# Designing a nanobody against a MoaD/ThiS family protein

The target is a bacterial MoaD/ThiS family protein.

Target sequence: MLTVRLTPHLKRFFPVPDEVQVDATTLPEMVQRLDDLWPGLGFYVVDERGALRENVAIWVDGTRLLDRSRFGEPVRDGAVVHVMQALSGG

Starting nanobody, numbered sequentially like the target: QVQLVESGGALVQPGGSLRLSCAASGFTGIPLLMRWYRQAPGKEREWVAGMYPHIGETSYEDSVKGRFTISRDDARNTVYLQMNSLKPEDTAVYYCNVLKFENYWGQGTQVTVSS

Here is the predicted structure of the unmutated complex.
Amino acid sequence: MLTVRLTPHLKRFFPVPDEVQVDATTLPEMVQRLDDLWPGLGFYVVDERGALRENVAIWVDGTRLLDRSRFGEPVRDGAVVHVMQALSGG
Amino acid sequence: QVQLVESGGALVQPGGSLRLSCAASGFTGIPLLMRWYRQAPGKEREWVAGMYPHIGETSYEDSVKGRFTISRDDARNTVYLQMNSLKPEDTAVYYCNVLKFENYWGQGTQVTVSS
Repeated sequence: MLTVRLTPHLKRFFPVPDEVQVDATTLPEMVQRLDDLWPGLGFYVVDERGALRENVAIWVDGTRLLDRSRFGEPVRDGAVVHVMQALSGG
Repeated sequence: QVQLVESGGALVQPGGSLRLSCAASGFTGIPLLMRWYRQAPGKEREWVAGMYPHIGETSYEDSVKGRFTISRDDARNTVYLQMNSLKPEDTAVYYCNVLKFENYWGQGTQVTVSS
């Protein structure tokens, strides 16, 4: 179970709460769950190849995911995940 | 169990058209992505087209833009690739792909554009 916090930019397109609990063990699984809950949200997070979009940044328990190849790795149960759009400097 | 079955591959002359189909079964809910890939002899498999079924957004590899169109029939759980203005360099085995928690692949269908 992950605690997910989404940037205000995404809240302009989807009626998401400040926090949402997501039953996921990886970040891609989290994205699939979010897309199920708010149809179309996955478009803003992953590109057509299923990779994290370059303009999207993710923090897990306060640590930024710098190596995007690790996007598919397991995340600890109870982690706090921030998903933010990084419009400048990626 | 999830199954993807491609059909519609054929031998066609340059400038011709084909419509590929991918019948999907064995999963529930809407996938995150539905895509077409292709693999030419001696080359790696490459992404051709994709769509996000929830919102209908589509995208294409540069060499096929304006010639290929991906679409979906929700009622039949089928994804299509309309291929127009075919060129010899489009010759490949075409694969359907669905991403729903994990990647699912079909067995492929051969498209051959002669000359």

All structures and binding outcomes here are predictions, with no experimental measurements behind them.

## The CDRs along the target's helices

What does Glu57→Arg do in the nanobody's CDR2?

Result: The mutation is predicted to be harmless, with no clear gain, so the starting design stays. Arginine rests against the target's Phe43 just as glutamate did, suggesting that charge matters little here. Elsewhere, a backbone hydrogen bond to the target's Gln32 passes from the binder's Phe101 to its Ile30.

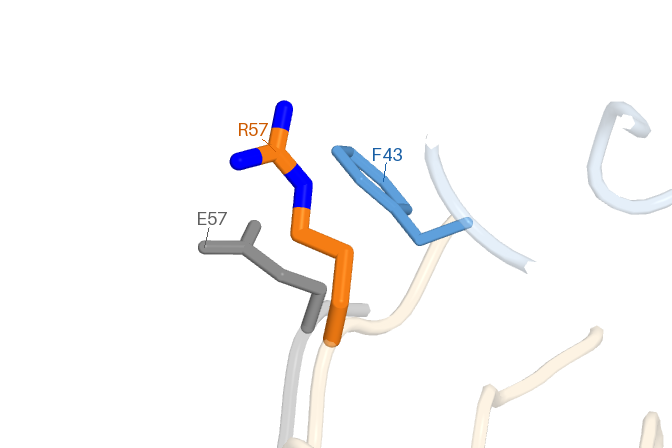
Glu57→Arg beside the target's Phe43, with the old side chain in gray, the new one in orange and target residues in blue. These views use one predicted model apiece and draw its polar contacts as dashes; the text follows the consensus of the predictions, so the two can differ.

How does Phe101→Leu fare in CDR3?

Result: This design ranks worse. Phenylalanine lies against the target's Glu29, Gln32 and Arg33, while the leucine design has no reliable predicted pose. A broad, flat ring probably covers these long helix side chains better than a smaller, branched group.

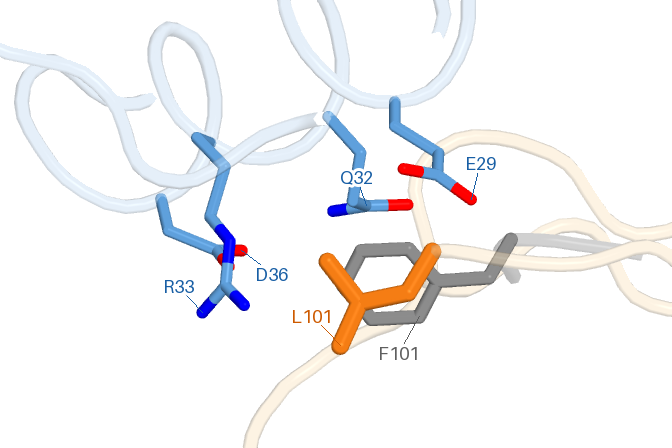
Phe101→Leu with the target's Glu29, Gln32, Arg33 and Asp36.

What about Ile30→Ala + Leu32→His in CDR1?

Result: The pair is predicted to be very damaging. Ile30 only grazes the target, but Leu32 nestles against its Asp35, Gly42 and Val46. The mutant cannot be placed with confidence. A polar histidine may suit that partly greasy patch poorly, though the two mutations cannot be judged separately.

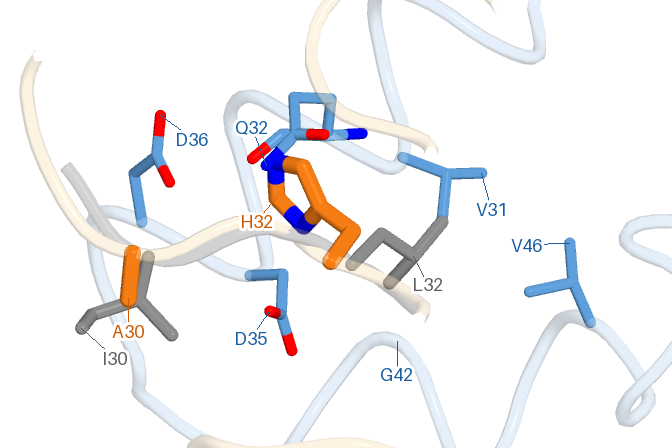
Ile30→Ala + Leu32→His laid onto the earlier design's pose, near the target's Gln32, Asp35, Gly42 and Val46.

## The target's loop around Arg49

What happens with Arg35→Lys in CDR1?

Result: A predicted gain makes this the best design so far. Lysine keeps arginine's hydrogen bond to the backbone of the target's Arg49 and also packs against that residue. Its slimmer tip may fit the loop more closely. The backbone bond to the target's Gln32 again moves from Phe101 to Ile30.

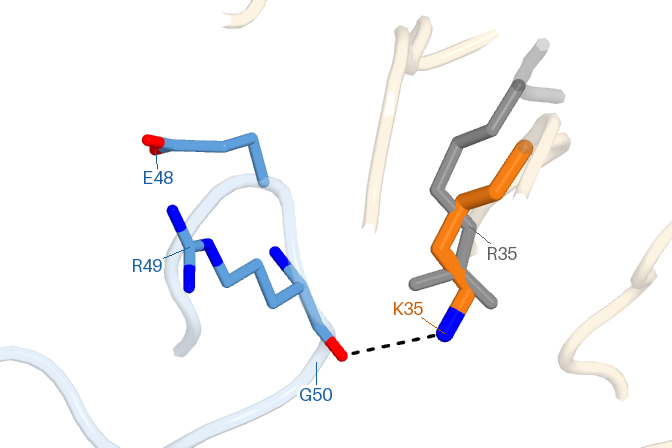
Arg35→Lys with the target's Glu48, Arg49 and Gly50.

How does Lys35→Trp compare at the same position?

Result: It ranks far worse, and lysine stays. No dependable pose emerges to replace lysine's contacts with the target's Arg49. Lysine and arginine both offer a flexible, positive hydrogen-bond donor, which a rigid, bulky indole probably cannot mimic.

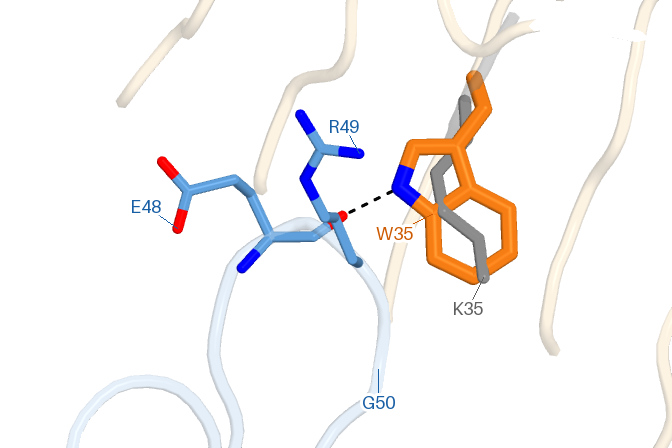
Lys35→Trp with the target's Glu48, Arg49 and Gly50.

## The surface around the target's Asp35 and Val46

What does His54→Arg + Glu57→Arg do in CDR2?

Result: The pair is predicted to be helpful, and both mutations join Lys35 in the best design so far. His54 touched only the target's Pro39. Arg54 keeps that contact and reaches Asp35 and Asp36, forming salt bridges with both, while Arg57 stays on Phe43. Since Glu57→Arg alone made little difference earlier, the gain probably comes from Arg54 meeting this acidic patch.

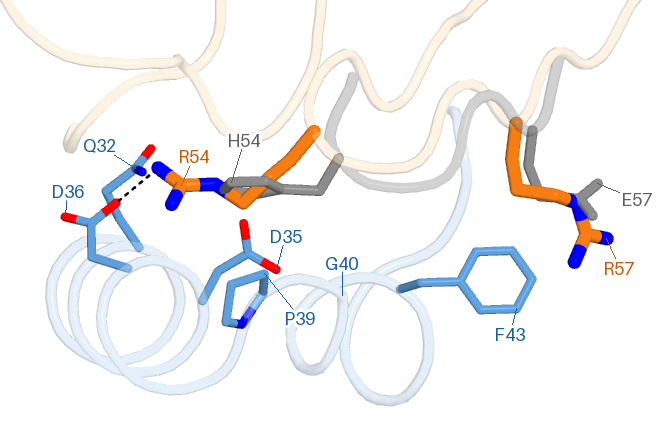
His54→Arg + Glu57→Arg with the target's Asp35, Asp36, Pro39 and Phe43.

What follows from Leu32→Tyr + Leu33→Arg in CDR1?

Result: The predicted loss is large. Leu32 sits against the target's Asp35, Gly42 and Val46, and Leu33 against Glu48. With both replaced, the binding pose becomes uncertain. Arginine might seem a natural partner for Glu48, but either larger side chain could crowd this surface.

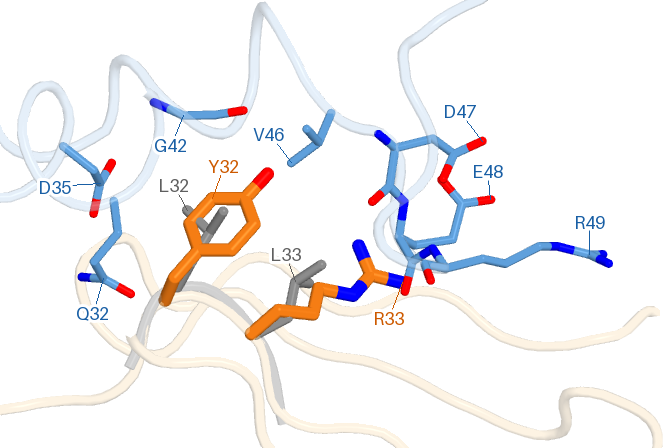
Leu32→Tyr + Leu33→Arg laid onto the earlier design's pose, near the target's Asp35, Gly42, Val46 and Glu48.

How about Leu33→Val + Leu99→Phe, in CDR1 and CDR3?

Result: This design ranks far worse. Leu33 leans on the target's Glu48, while Leu99 merely brushes Gln32 and Gly50. The mutant has no trustworthy pose, so the cause is open: valine may be too short, or phenylalanine too large.

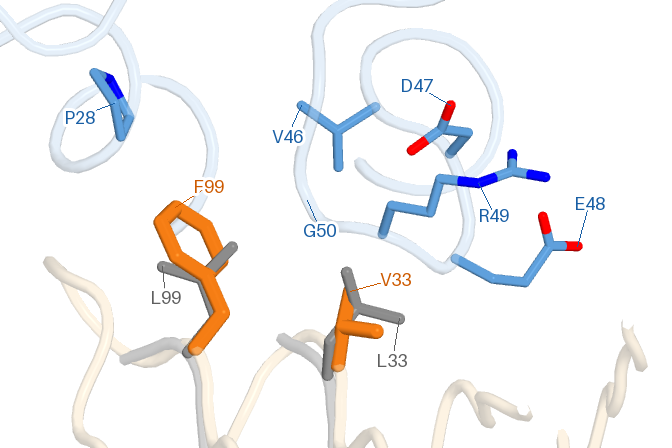
Leu33→Val + Leu99→Phe with the target's Pro28, Glu48, Arg49 and Gly50.

## CDR2 and its neighbors

What does Thr58→Tyr do in CDR2?

Result: It is predicted to be tolerated but brings no clear gain, and is set aside. Neither side chain makes lasting contact with the target, which fits the indifference to size.

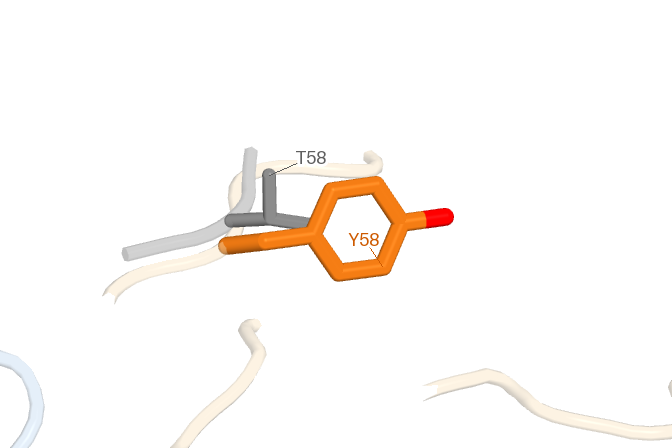
Thr58→Tyr, with no target residue close enough to be drawn.

And Pro53→Val, in the same loop?

Result: The ranking is about the same, so proline stays. Neither residue steadily touches the target. The binder's Leu32 loses its contact with the target's Val46, apparently at little cost.

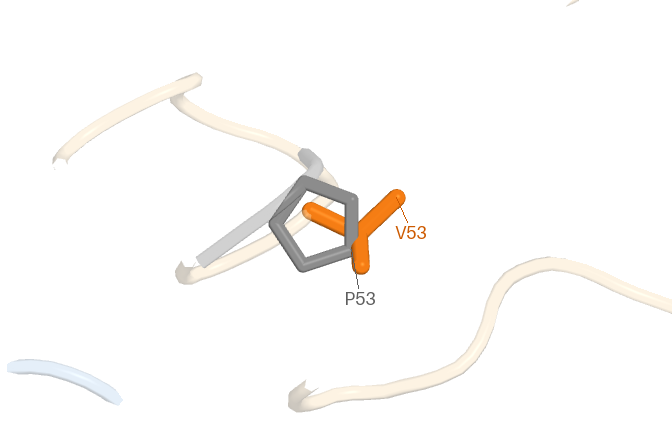
Pro53→Val, with no target residue near enough to show.

What comes of Leu33→Met + Arg57→Leu, in CDR1 and CDR2?

Result: The combination is predicted to be very harmful. Yet Met33 still meets the target's Glu48, and Leu57 still meets Phe43. The contacts do not explain the loss or show which mutation causes it.

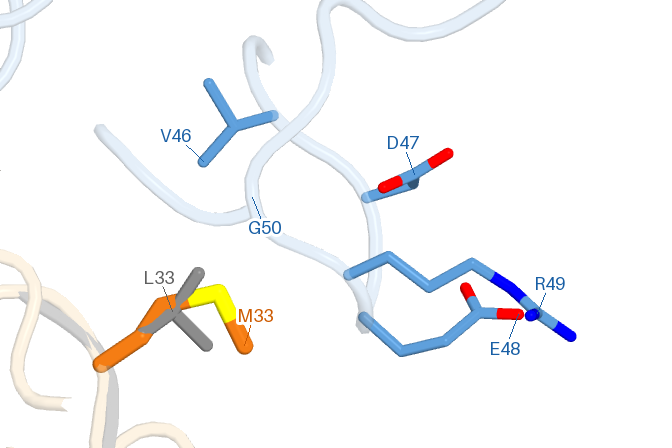
Leu33→Met with the target's loop from Val46 to Gly50.

How does Tyr52→Lys fare in CDR2?

Result: It brings a large predicted loss. Tyr52 lies against the target's Phe43 and Glu48, and hydrogen-bonds to Arg53 and the backbone of Val46, Asp47 and Glu48. The lysine design finds no convincing pose. Despite the acidic residues nearby, a flexible, charged chain seems a poor substitute for the ring.

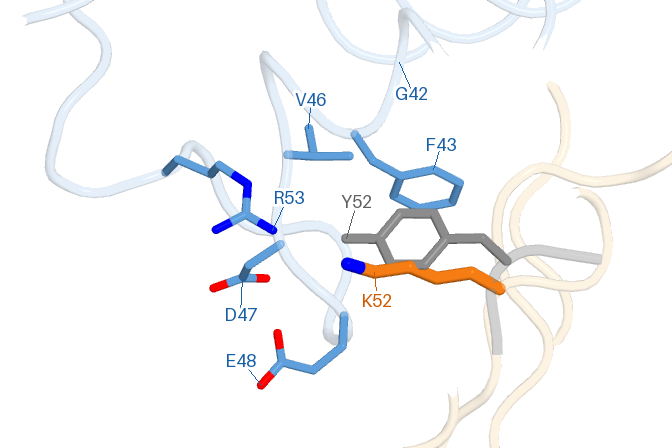
Tyr52→Lys with the target's Phe43, Val46, Asp47, Glu48 and Arg53.

## The helix carrying the target's Gln32 and Asp36

What happens with Ile30→His + Arg54→Tyr, in CDR1 and CDR2?

Result: The design ranks far worse. His30 keeps the backbone hydrogen bond to the target's Gln32, but Tyr54 touches only Pro39 and gives up the salt bridges to Asp35 and Asp36. Losing that charge pairing is the likelier cause, though His30 may contribute.

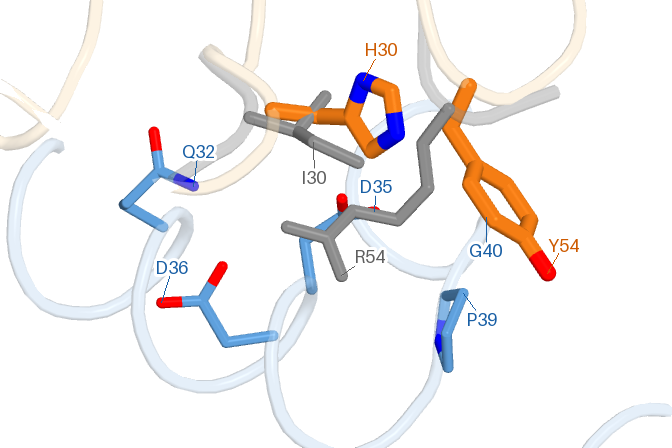
Ile30→His + Arg54→Tyr with the target's Gln32, Asp35, Asp36 and Pro39.

What does Ile30→Thr do on its own in CDR1?

Result: It is predicted to be harmless, without improving on isoleucine, which stays. The hydrogen bond to the target's Gln32 survives. It comes from the binder's backbone, which may explain why a smaller, polar side chain serves as well.

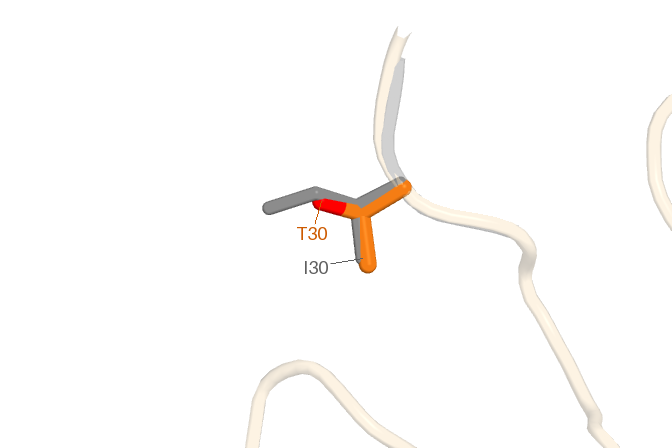
Ile30→Thr, with no target residue within drawing distance.

What about Thr58→Tyr + Lys100→Tyr, in CDR2 and CDR3?

Result: The pair is predicted to be advantageous, and both mutations carry into the best design so far. Tyr58 still has no steady target contact, while Tyr100 packs against the target's Gln32, as lysine did. Because Thr58→Tyr alone was neutral, Tyr100 is the likely source of the gain. Its ring may offer the glutamine a broader surface.

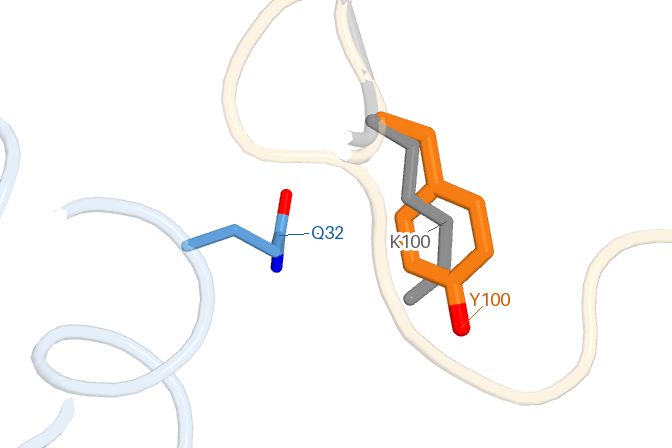
Lys100→Tyr beside the target's Gln32.

## The target's Phe43 and the adjoining loop

How does Leu32→Phe + Tyr52→Leu fare, in CDR1 and CDR2?

Result: The pair is predicted to be highly damaging. Phe32 keeps leucine's contacts and adds the target's Val31. Leu52 still touches Phe43 and Glu48 but lacks tyrosine's ring and hydrogen bonds. The binder's Trp47 loses its bond to the target's Glu48 backbone, although Arg57 gains a salt bridge to Glu48 and Leu33 reaches Arg49. The new contacts evidently do not compensate, and either mutation could be responsible.

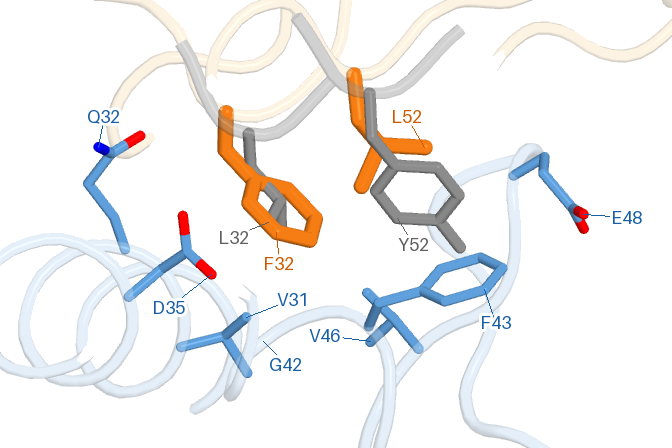
Leu32→Phe + Tyr52→Leu with the target's Val31, Asp35, Phe43, Val46 and Glu48.

What does Ile55→Thr do in CDR2?

Result: The ranking hardly moves, and isoleucine stays. Threonine leaves the target's Phe43 and only skims Gly40, while the binder's Arg54 packs more against Asp36. Isoleucine's hydrophobic contact therefore looks dispensable.

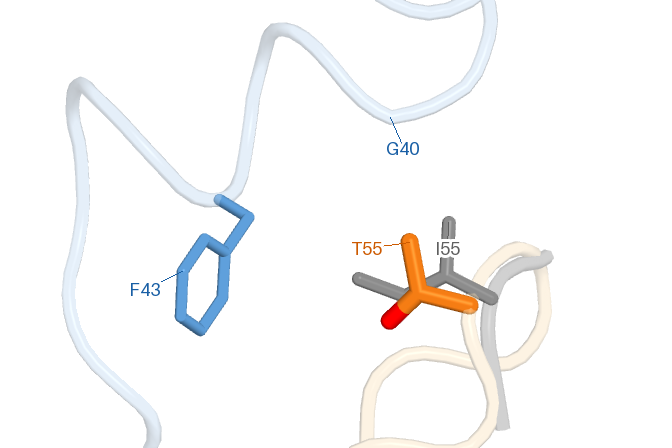
Ile55→Thr with the target's Gly40 and Phe43.

What happens with Tyr52→Phe in CDR2?

Result: It is predicted to be tolerated, with no clear gain, so tyrosine is kept. Phenylalanine loses all of tyrosine's hydrogen bonds but packs against the target's Phe43, Val46, Asp47 and Glu48. Together with the lysine design, this suggests that the aromatic ring matters more than the hydroxyl.

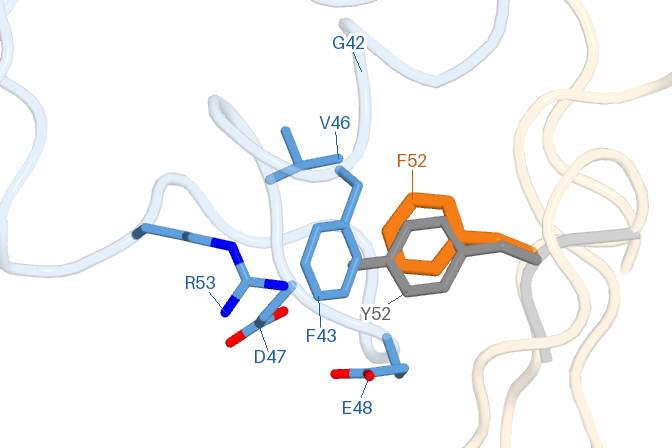
Tyr52→Phe with the target's Phe43, Val46, Asp47, Glu48 and Arg53.

How does Leu33→Tyr fare in CDR1?

Result: It ranks far worse. Leucine touches just the target's Glu48, whereas tyrosine also packs against Val46 and Asp47 and hydrogen-bonds to their backbone. The binder's Tyr52 gains a bond to Glu48 as well. However, Lys35 loses its hold on the target's Arg49, and the framework's Trp47 loses its bond to the Glu48 backbone. The larger ring appears to win contacts by displacing more valuable ones.

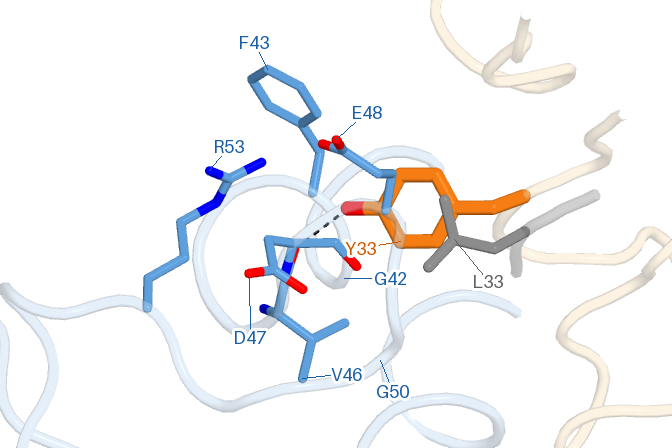
Leu33→Tyr with the target's Val46, Asp47, Glu48 and Gly50.

## The whole interface

The best design overall carries Arg35→Lys + His54→Arg + Glu57→Arg + Thr58→Tyr + Lys100→Tyr. It ranks far better than the start, and its interface is predicted with confidence.

Final nanobody: QVQLVESGGALVQPGGSLRLSCAASGFTGIPLLMKWYRQAPGKEREWVAGMYPRIGRYSYEDSVKGRFTISRDDARNTVYLQMNSLKPEDTAVYYCNVLYFENYWGQGTQVTVSS

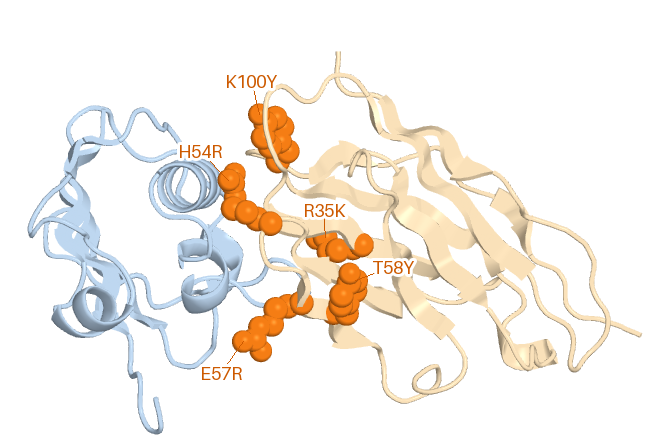
The final complex, with the target in pale blue, the binder in pale orange and side chains that differ from the start as orange spheres.

Along the target's helix, the predictions favor arginine at binder position 54 to pair with Asp35 and Asp36, and aromatic rings at 100 and 101 to cover Gln32 and its neighbors. At the target's Phe43 and the Val46–Arg49 loop, they favor tyrosine or phenylalanine at 52 and a slim lysine at 35, supported by the binder's unchanged Trp47.

Leucine looks safest at binder positions 32 and 33. Every design that changes either ranks far worse, although only Leu33→Tyr is tested alone. Positions 30, 53, 55, 57 and 58 each accept at least one substitution with little predicted effect.

The predictions argue against bulky rings at 33 and 35, against giving up the rings at 52 and 101, and probably against removing the charge at 54. They also warn against adding contacts that cost the binder its hydrogen bonds to the backbone of the target's Glu48 and Arg49.